# Substitutions in a nanobody against a VRR-NUC domain protein

The target is a VRR-NUC domain-containing protein from Marinobacter sp.

Target sequence: MRNDPRSIKESFVKMRVKKVLAKYGAYHFMPVQSGYGAAGLDFYCCHKGRFFSVETKRPGKHLTPRQELIKEAIEKAGGVVFVIGEAAVYEAVEDKNGLGIRKLDTFSGMEMLEGWLLLGV

Starting nanobody, numbered sequentially along the chain: QVQLVESGGGSVQAGGSLRLSCAASGRTSSIRYMAWFRQAPGKERENVAVIGWRSGTAYYAESVKGRFTISRDNAKNTVYLQMNSLKPEDTAVYYCAARPRSSSSGSGLRLFDYWGQGTQVTVSS

The two are predicted to dock like this:
Amino acid sequence: MRNDPRSIKESFVKMRVKKVLAKYGAYHFMPVQSGYGAAGLDFYCCHKGRFFSVETKRPGKHLTPRQELIKEAIEKAGGVVFVIGEAAVYEAVEDKNGLGIRKLDTFSGMEMLEGWLLLGV
Amino acid sequence: QVQLVESGGGSVQAGGSLRLSCAASGRTSSIRYMAWFRQAPGKERENVAVIGWRSGTAYYAESVKGRFTISRDNAKNTVYLQMNSLKPEDTAVYYCAARPRSSSSGSGLRLFDYWGQGTQVTVSS
Repeated sequence: MRNDPRSIKESFVKMRVKKVLAKYGAYHFMPVQSGYGAAGLDFYCCHKGRFFSVETKRPGKHLTPRQELIKEAIEKAGGVVFVIGEAAVYEAVEDKNGLGIRKLDTFSGMEMLEGWLLLGV
Repeated sequence: QVQLVESGGGSVQAGGSLRLSCAASGRTSSIRYMAWFRQAPGKERENVAVIGWRSGTAYYAESVKGRFTISRDNAKNTVYLQMNSLKPEDTAVYYCAARPRSSSSGSGLRLFDYWGQGTQVTVSS
């Protein structure tokens, strides 16, 4: 395995998803054979009897055409798919010296995943 | 730090509509999610809808999909539950709940730190 700084960034998004899944008691499985035979998504999960998957992306990246087909297949079967990290989330803040920008501790799609997990059934 | 007050409960005939309101006060800027729960006599409290405070994205229990709508008015710090096509099975005390940014992990009702007092909804046949 080569040491690639961009690989480190991808694992950071995955780490954030793992923390959210653990916070709500969701089971997950991450396939390790990403390139052979199966163009899978990053996470296959269960929470309160509900099947769902999570695909993580570095900010600015999107599903590949093959991943879109997998998402559609899961949804047709009654599952749910979340795409996390297409963009970092920011908010405007004001301090005593003026207006600034603060990066929220979250990524695109994370609020949707957490909100769905909060529902339960 | 956050206080929630529900209103809009009452009695209605089956097929009717009611709109519940939940006014939030205090440190409302910390809220990330709002939810409606309900509890019928002798049953466990159950989640019926969740809304993301920033995104407005809503999720519904299967038993209320297509009949109930959760919405928010950020200017009033208020969340609503529009309940249409009501059935006797919808009879319950309805609770508003809030989950702030720094809430702890857990499961079930512990995921929500702040709760309203509840409002009774009665649907007669």

All structures and binding effects here are computed rather than measured.

## Candidate 1

In silico, Arg32→Asn with Arg99→Thr should sharply lower affinity for the target. In the starting binder, Arg32 of CDR1 and Arg99 of CDR3 both form salt bridges with target Glu114. Arg99 also hydrogen-bonds to target Tyr24 and lies against Leu118. The variant cannot be placed reliably, perhaps because two short, neutral side chains leave Glu114 without a countercharge. We keep the starting design.

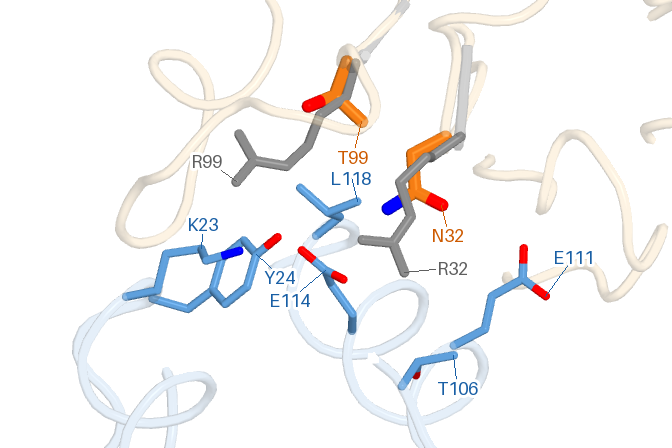
Arg32→Asn and Arg99→Thr on the earlier pose near target Tyr24, Glu114 and Leu118, with old side chains gray, new ones orange and target residues blue. Each close-up shows one of several predicted models, with close polar atoms joined by dashes; only those that persist from model to model count as bonds in the text.

## Candidate 2

Predicted binding with Tyr33→Val worsens greatly. This CDR1 tyrosine covers target Glu111, Glu114, Gly115 and Leu118, hydrogen-bonding to Glu114 and the Glu111 backbone. A glycine leaves a flat patch on a helix, and valine is probably too short to cover it as a ring does. No dependable pose emerges, and we drop the substitution.

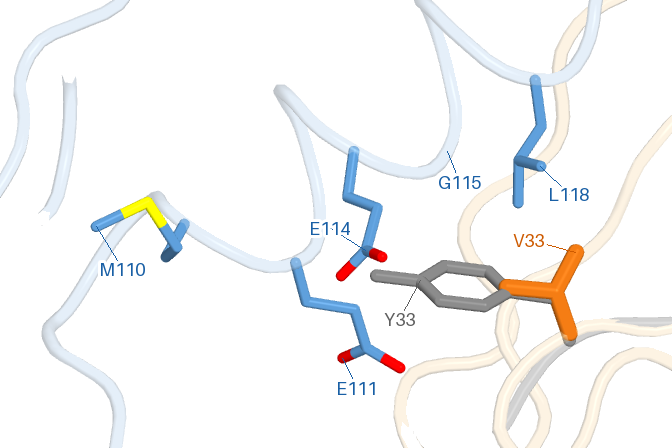
Tyr33→Val on the earlier pose, facing target Glu111, Glu114, Gly115 and Leu118.

## Candidate 3

Given Val50→Ile and Gly106→Tyr, the binder is expected to bind worse. Its Val50, in CDR2, rests against target Leu118 and Leu119, while Gly106, in CDR3, makes a main-chain hydrogen bond with the backbone of target Lys23. Added bulk could disturb either site, but the pose is uncertain and the effects cannot be separated. Neither is kept.

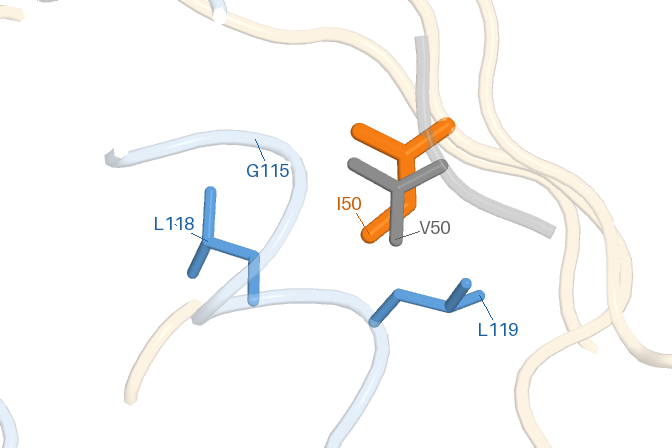
Val50→Ile beside target Gly115, Leu118 and Leu119.

## Candidate 4

According to the prediction, the variant with Tyr33→Glu and Ser55→Asn binds far worse than the running best. It has no trustworthy placement, so we reason from the old contacts. Glutamate would replace a ring with negative charge beside target Glu111 and Glu114, and asparagine may spoil the hydrogen bonds from binder Ser55, in CDR2, to Glu111. The starting design stays.

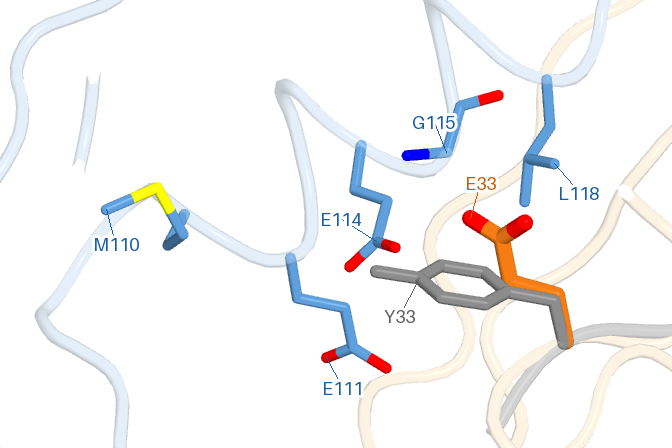
Tyr33→Glu on the earlier pose, near target Glu111 and Glu114.

## Candidate 5

Computed against the running best, Tyr33→Phe comes out positive for binding. The ring still covers target Glu111, Glu114, Gly115 and Leu118, although both hydrogen bonds go and binder Arg32 now sits near the like charge of target Lys23. The ring seems to be what matters, and the hydroxyl may not have repaid the cost of shedding its water. Phe33 is carried forward.

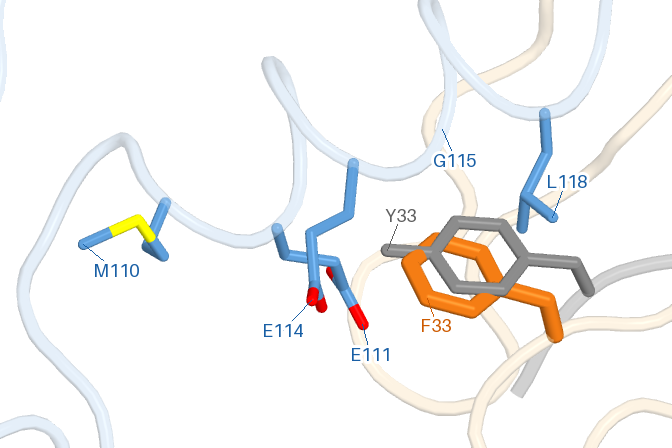
Tyr33→Phe against target Glu111, Glu114, Gly115 and Leu118.

## Candidate 6

In silico, Ser107→Arg should leave affinity about the same. The CDR3 serine only grazes target Lys48, whereas arginine hydrogen-bonds to the backbone of target Lys23. Meanwhile, binder Ser105 and Gly106 let go of Lys23, and binder Arg99 stops packing against target Tyr24. Gain and losses plausibly cancel, and Ser107 stays.

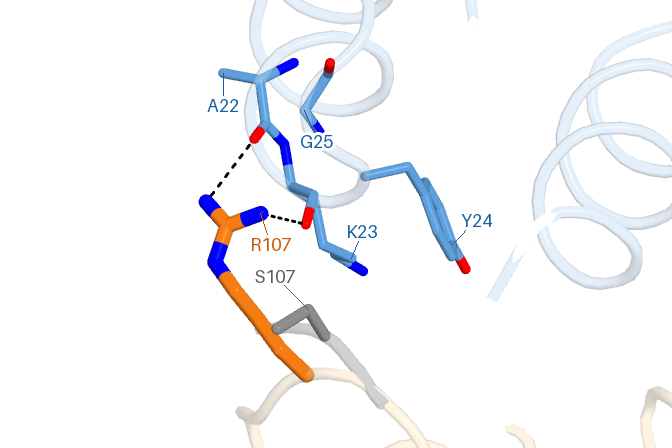
Ser107→Arg near target Lys23 and Tyr24, with the old binder laid onto the new pose.

## Candidate 7

Modelled binding with Tyr59→Asn and Arg110→Gly improves. In CDR2, Asn59 keeps the tyrosine's contacts with target Gly115, Trp116 and Leu119 but gives up those with Met112. Binder position 110, in CDR3, has no lasting contact either way. Binder Val50 now reaches target Gly115, while binder Gly106 loses its bond to target Lys23. These contacts do not readily explain the gain or assign it to one substitution. Both enter the running best.

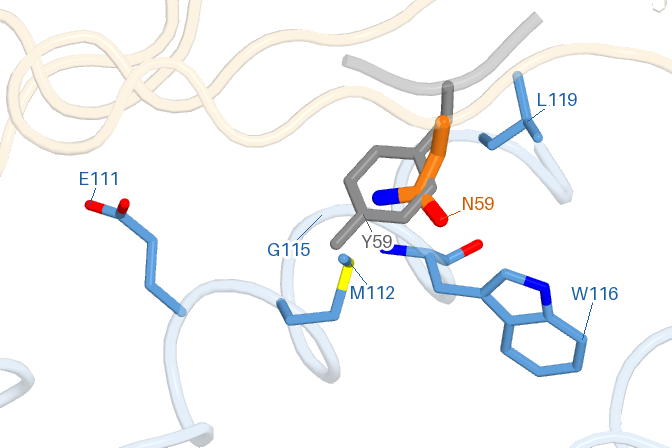
Tyr59→Asn beside target Met112, Gly115, Trp116 and Leu119.

## Candidate 8

If the binder is given Phe33→Lys and Leu111→Ile, it is predicted to bind much worse. Lysine removes the ring from the target helix. Isoleucine moves the branch point of a CDR3 side chain that fits against target Tyr24, Leu118 and Val121. Either could damage the packing around Leu118, though there is no reliable pose to inspect. Both are discarded.

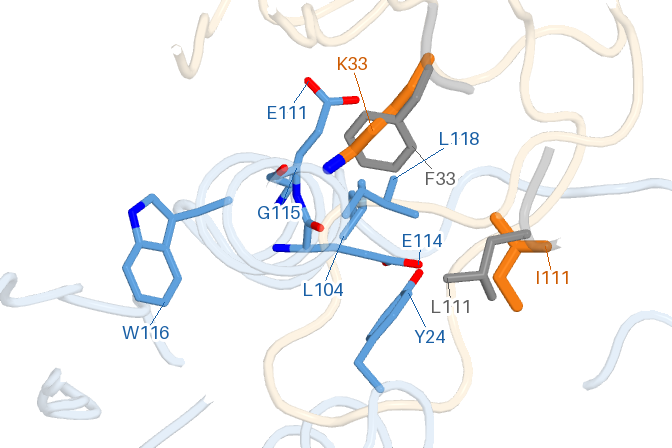
Phe33→Lys and Leu111→Ile on the earlier pose, around target Tyr24, Glu114 and Leu118.

## Candidate 9

According to the prediction, the variant with Ser29→Asn and Asn59→Thr binds much like the running best. Binder position 29, in CDR1, makes no persistent contact with either side chain. Thr59 stays against target Trp116 and trades packing with Gly115 and Leu119 for a hydrogen bond to the Gly115 backbone. That looks like an even exchange, and neither substitution is adopted.

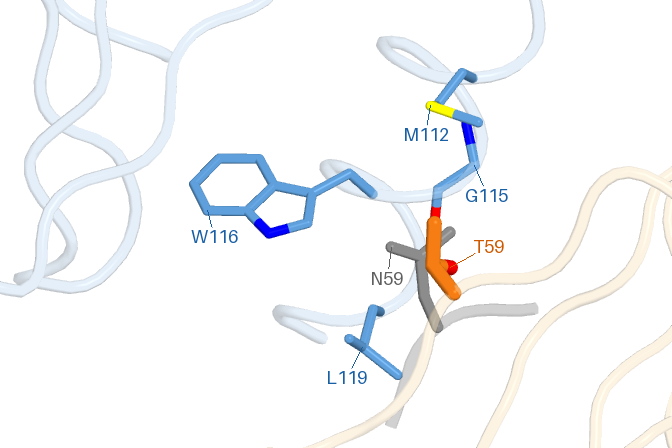
Asn59→Thr beside target Gly115, Trp116 and Leu119.

## Candidate 10

Against the running best, the computed effect of Phe33→Lys alone is strongly negative for binding. Again the complex has no dependable pose, so lysine suffices for a loss like that in candidate 8, and Leu111→Ile remains unjudged. A positive charge might seem to suit target Glu111 and Glu114, but it apparently cannot replace a flat ring over Gly115 and Leu118. Phe33 stays.

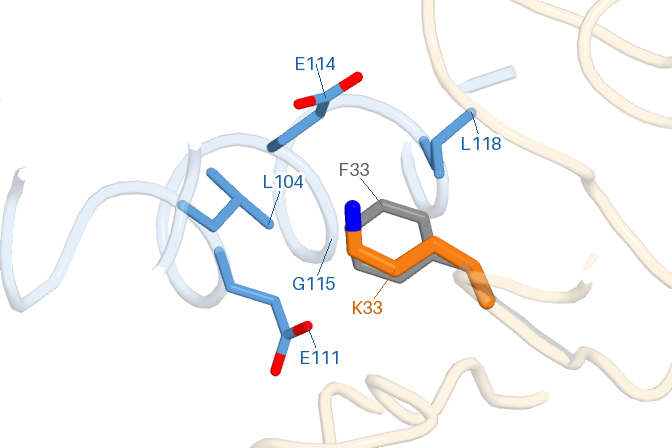
Phe33→Lys on the earlier pose, facing target Glu111, Glu114, Gly115 and Leu118.

## Candidate 11

In silico, Arg32→Tyr with Asn59→Thr should not appreciably alter affinity. Tyr32 replaces the salt bridge to target Glu114 with a hydrogen bond, lies against Glu111 and Glu114, and removes a positive charge near Lys23. Binder Thr59 touches target Trp116 and Leu119 but loses Gly115. The salt bridge thus appears replaceable when other contacts compensate. The running best is unchanged.

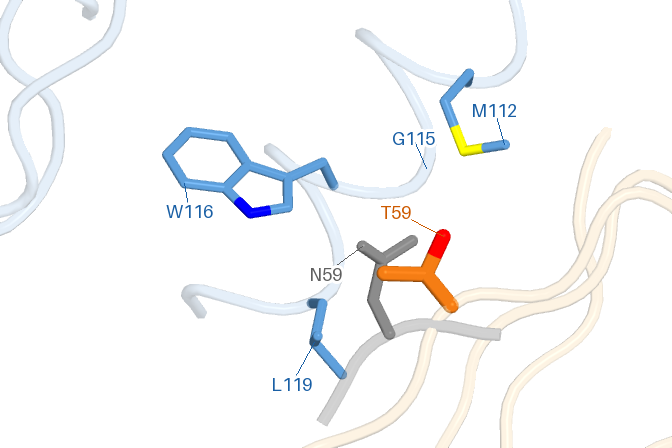
Asn59→Thr with target Met112, Gly115, Trp116 and Leu119.

## Candidate 12

Predicted binding with Arg32→Tyr and Phe33→Leu worsens. Tyr32 trades its salt bridge for packing and hydrogen bonds to the backbone of target Met110 and Glu111. Leu33 still meets target Glu111 and Glu114 but misses Gly115 and Leu118. Binder Asn47 and Arg99 also lose Leu118, although Arg99 gains a salt bridge to Glu114. Since Tyr32 is tolerated in candidate 11, suspicion falls on the lost ring at 33, without proof. We keep neither.

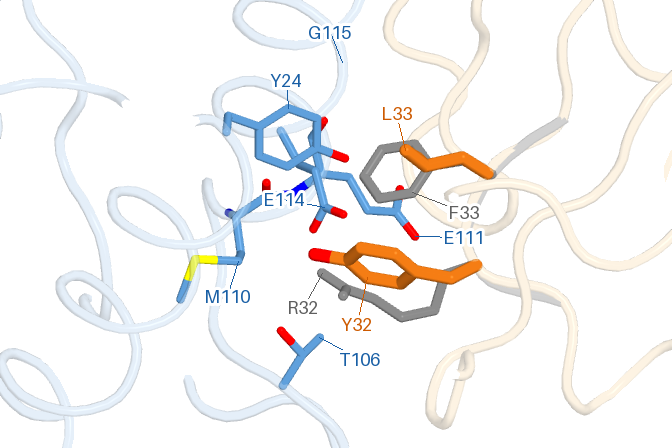
Arg32→Tyr and Phe33→Leu near target Met110, Glu111 and Glu114, with the old binder laid onto the new pose.

## Candidate 13

Given Arg99→Phe and Arg101→Asn, the binder is expected to bind about as well as before. Phe99 keeps the contact with target Leu118, losing both the hydrogen bond to Tyr24 and the like-charge pairing with Lys23, which may offset each other. Binder Arg101, in CDR3, initially paired with target Glu91, but by now it has no stable partner, nor does asparagine find one. Both arginines stay.

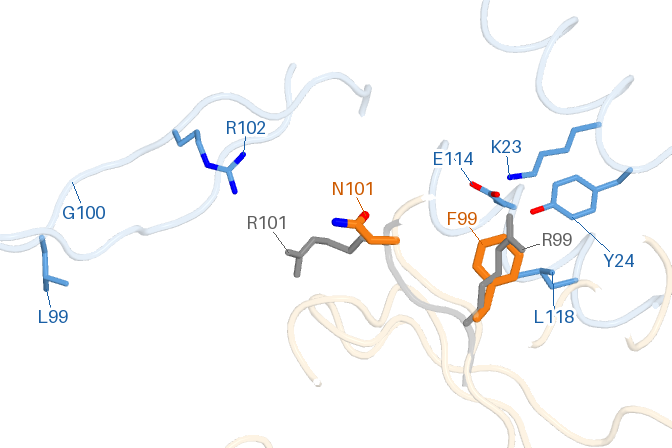
Arg99→Phe and Arg101→Asn with target Lys23, Tyr24, Arg102 and Leu118.

## Candidate 14

According to the prediction, the variant with Arg54→Asn and Arg101→Tyr binds about the same as the running best. Arg54, in CDR2, sits near target Arg102, and asparagine removes that possible repulsion without adding a contact. Binder position 101 remains disengaged, and Val50 slips off target Gly115. Neither arginine seems to contribute much in this pose, and nothing is carried forward.

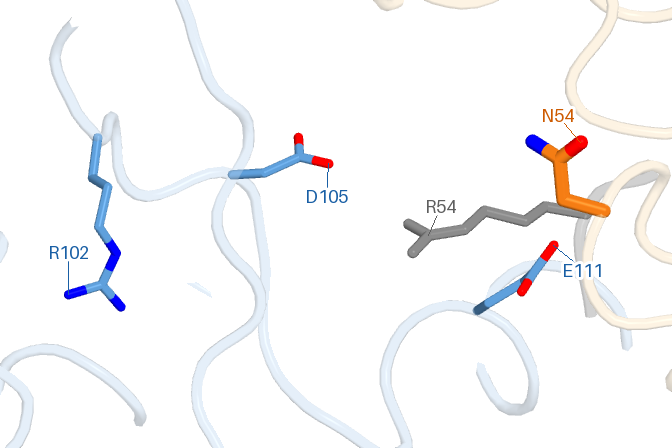
Arg54→Asn near target Arg102, Asp105 and Glu111.

## Candidate 15

Computed against the running best, Val50→Leu with Gly108→Asn is strongly negative for binding. Leu50 keeps target Gly115 and Leu118 but loses Leu119. Position 108, in CDR3, goes from brushing target Val121 to brushing Lys23 and Tyr24. Binder Asn47 loses its hydrogen bond to the Leu118 backbone, and binder Arg99 and Leu111 lose contacts with Tyr24. Extra bulk at either position may be shifting the interface. Both are dropped.

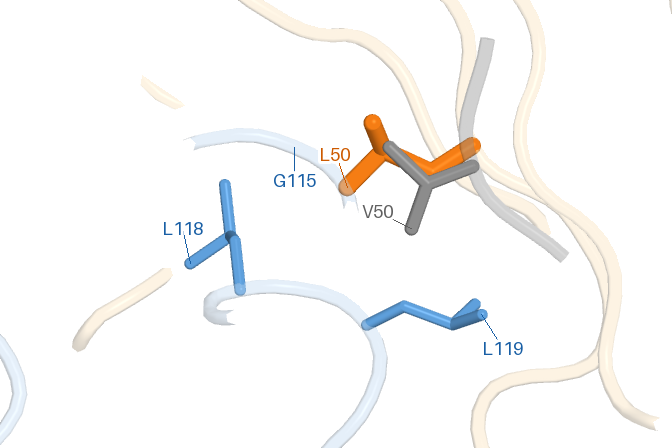
Val50→Leu beside target Gly115, Leu118 and Leu119.

## Candidate 16

Modelled binding with Gly52→Ser and Leu109→Asp improves. Gly52, in CDR2, hardly reaches target Glu111, whereas serine sits against it and offers a hydrogen bond. Position 109, in CDR3, has no consistent contact before or after. Binder Gly106 regains its bond to target Lys23, while binder Phe33, Val50 and Leu111 lose target Glu111, Gly115 and Val121, respectively. The serine bond is an attractive explanation, but an indirect effect of Asp109 is also possible. Both join the running best.

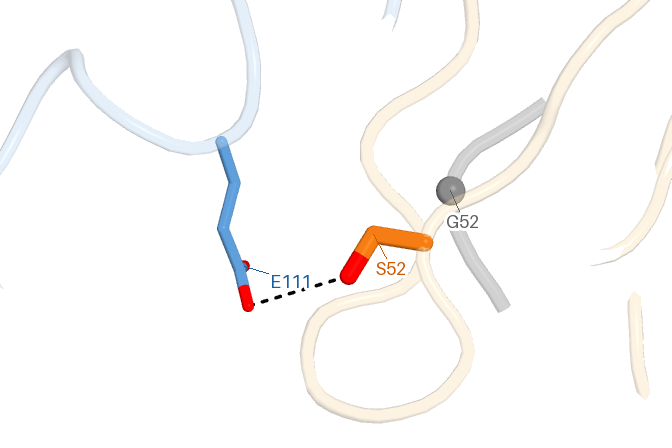
Gly52→Ser beside target Glu111.

## Candidate 17

In silico, Arg54→Asn with Leu111→Trp should lower affinity greatly. In the current running best, Arg54 forms salt bridges with target Asp105 and Glu111, so removing it may cost more than in candidate 14. Tryptophan may also be too large for the place binder Leu111 occupies against target Tyr24 and Leu118. The variant has no credible pose, and neither substitution is kept.

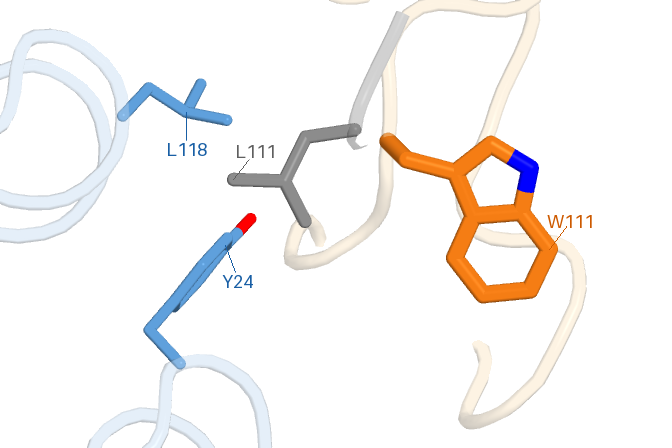
Leu111→Trp on the earlier pose, against target Tyr24 and Leu118.

## Candidate 18

If the binder is given Arg32→Asp and Arg54→Ser, it is predicted to bind far worse. The pair removes salt bridges from Arg32 to target Glu114 and from Arg54 to target Asp105 and Glu111, and adds a carboxylate facing this acidic surface. Charge mismatch is a likely cause, though the variant cannot be positioned with confidence. The running best stands.

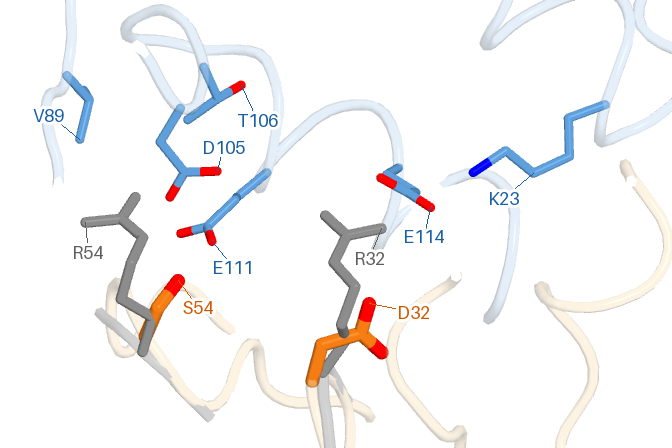
Arg32→Asp and Arg54→Ser on the earlier pose, near target Asp105, Glu111 and Glu114.

## What the target wants from a binder

The overall best is candidate 16, carrying Tyr33→Phe, Gly52→Ser, Tyr59→Asn, Leu109→Asp and Arg110→Gly. It is predicted to bind far better than the starting design, through a confidently modelled interface.

Final sequence: QVQLVESGGGSVQAGGSLRLSCAASGRTSSIRFMAWFRQAPGKERENVAVISWRSGTANYAESVKGRFTISRDNAKNTVYLQMNSLKPEDTAVYYCAARPRSSSSGSGDGLFDYWGQGTQVTVSS

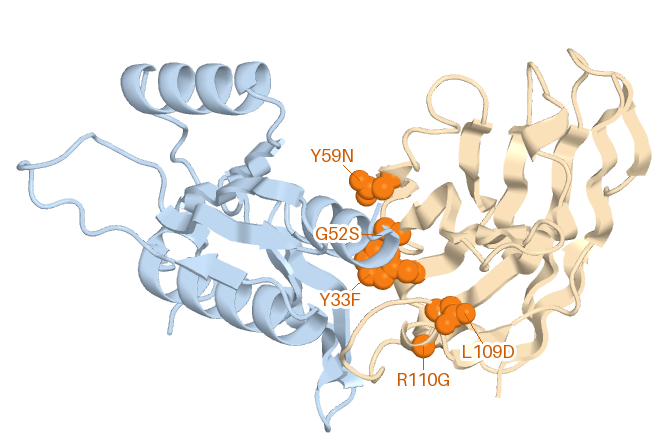
The whole final complex, with the target pale blue, the binder pale orange and side chains that differ from the start as orange spheres.

The predictions favor close nonpolar packing on the target helix around Gly115, Leu118 and Leu119. Binder position 33 does best with an aromatic ring, phenylalanine ahead of tyrosine. Binder Val50, Leu111 and Phe112 gather around Leu118, and framework Asn47 hydrogen-bonds to its backbone. At binder position 59, a small polar residue, asparagine or threonine, suffices against target Trp116.

Around this core, they favor hydrogen-bond donors and positive charge facing the target's acids: binder Ser52 and Ser55 at Glu111, Arg54 at Asp105 and Glu111, and Arg32 at Glu114. CDR3 holds target Lys23 and Tyr24 through Arg99, Ser105, Gly106 and Leu111. Tyrosine at 32 and phenylalanine at 99 appear tolerated in the combinations tried.

The clearest things to avoid are valine and lysine at binder position 33. With less certainty, because the substitutions come in pairs, the predictions also disfavor leucine at 33, acidic residues at 32 or 33, shortening both Arg32 and Arg99, and added bulk at 50 or 111.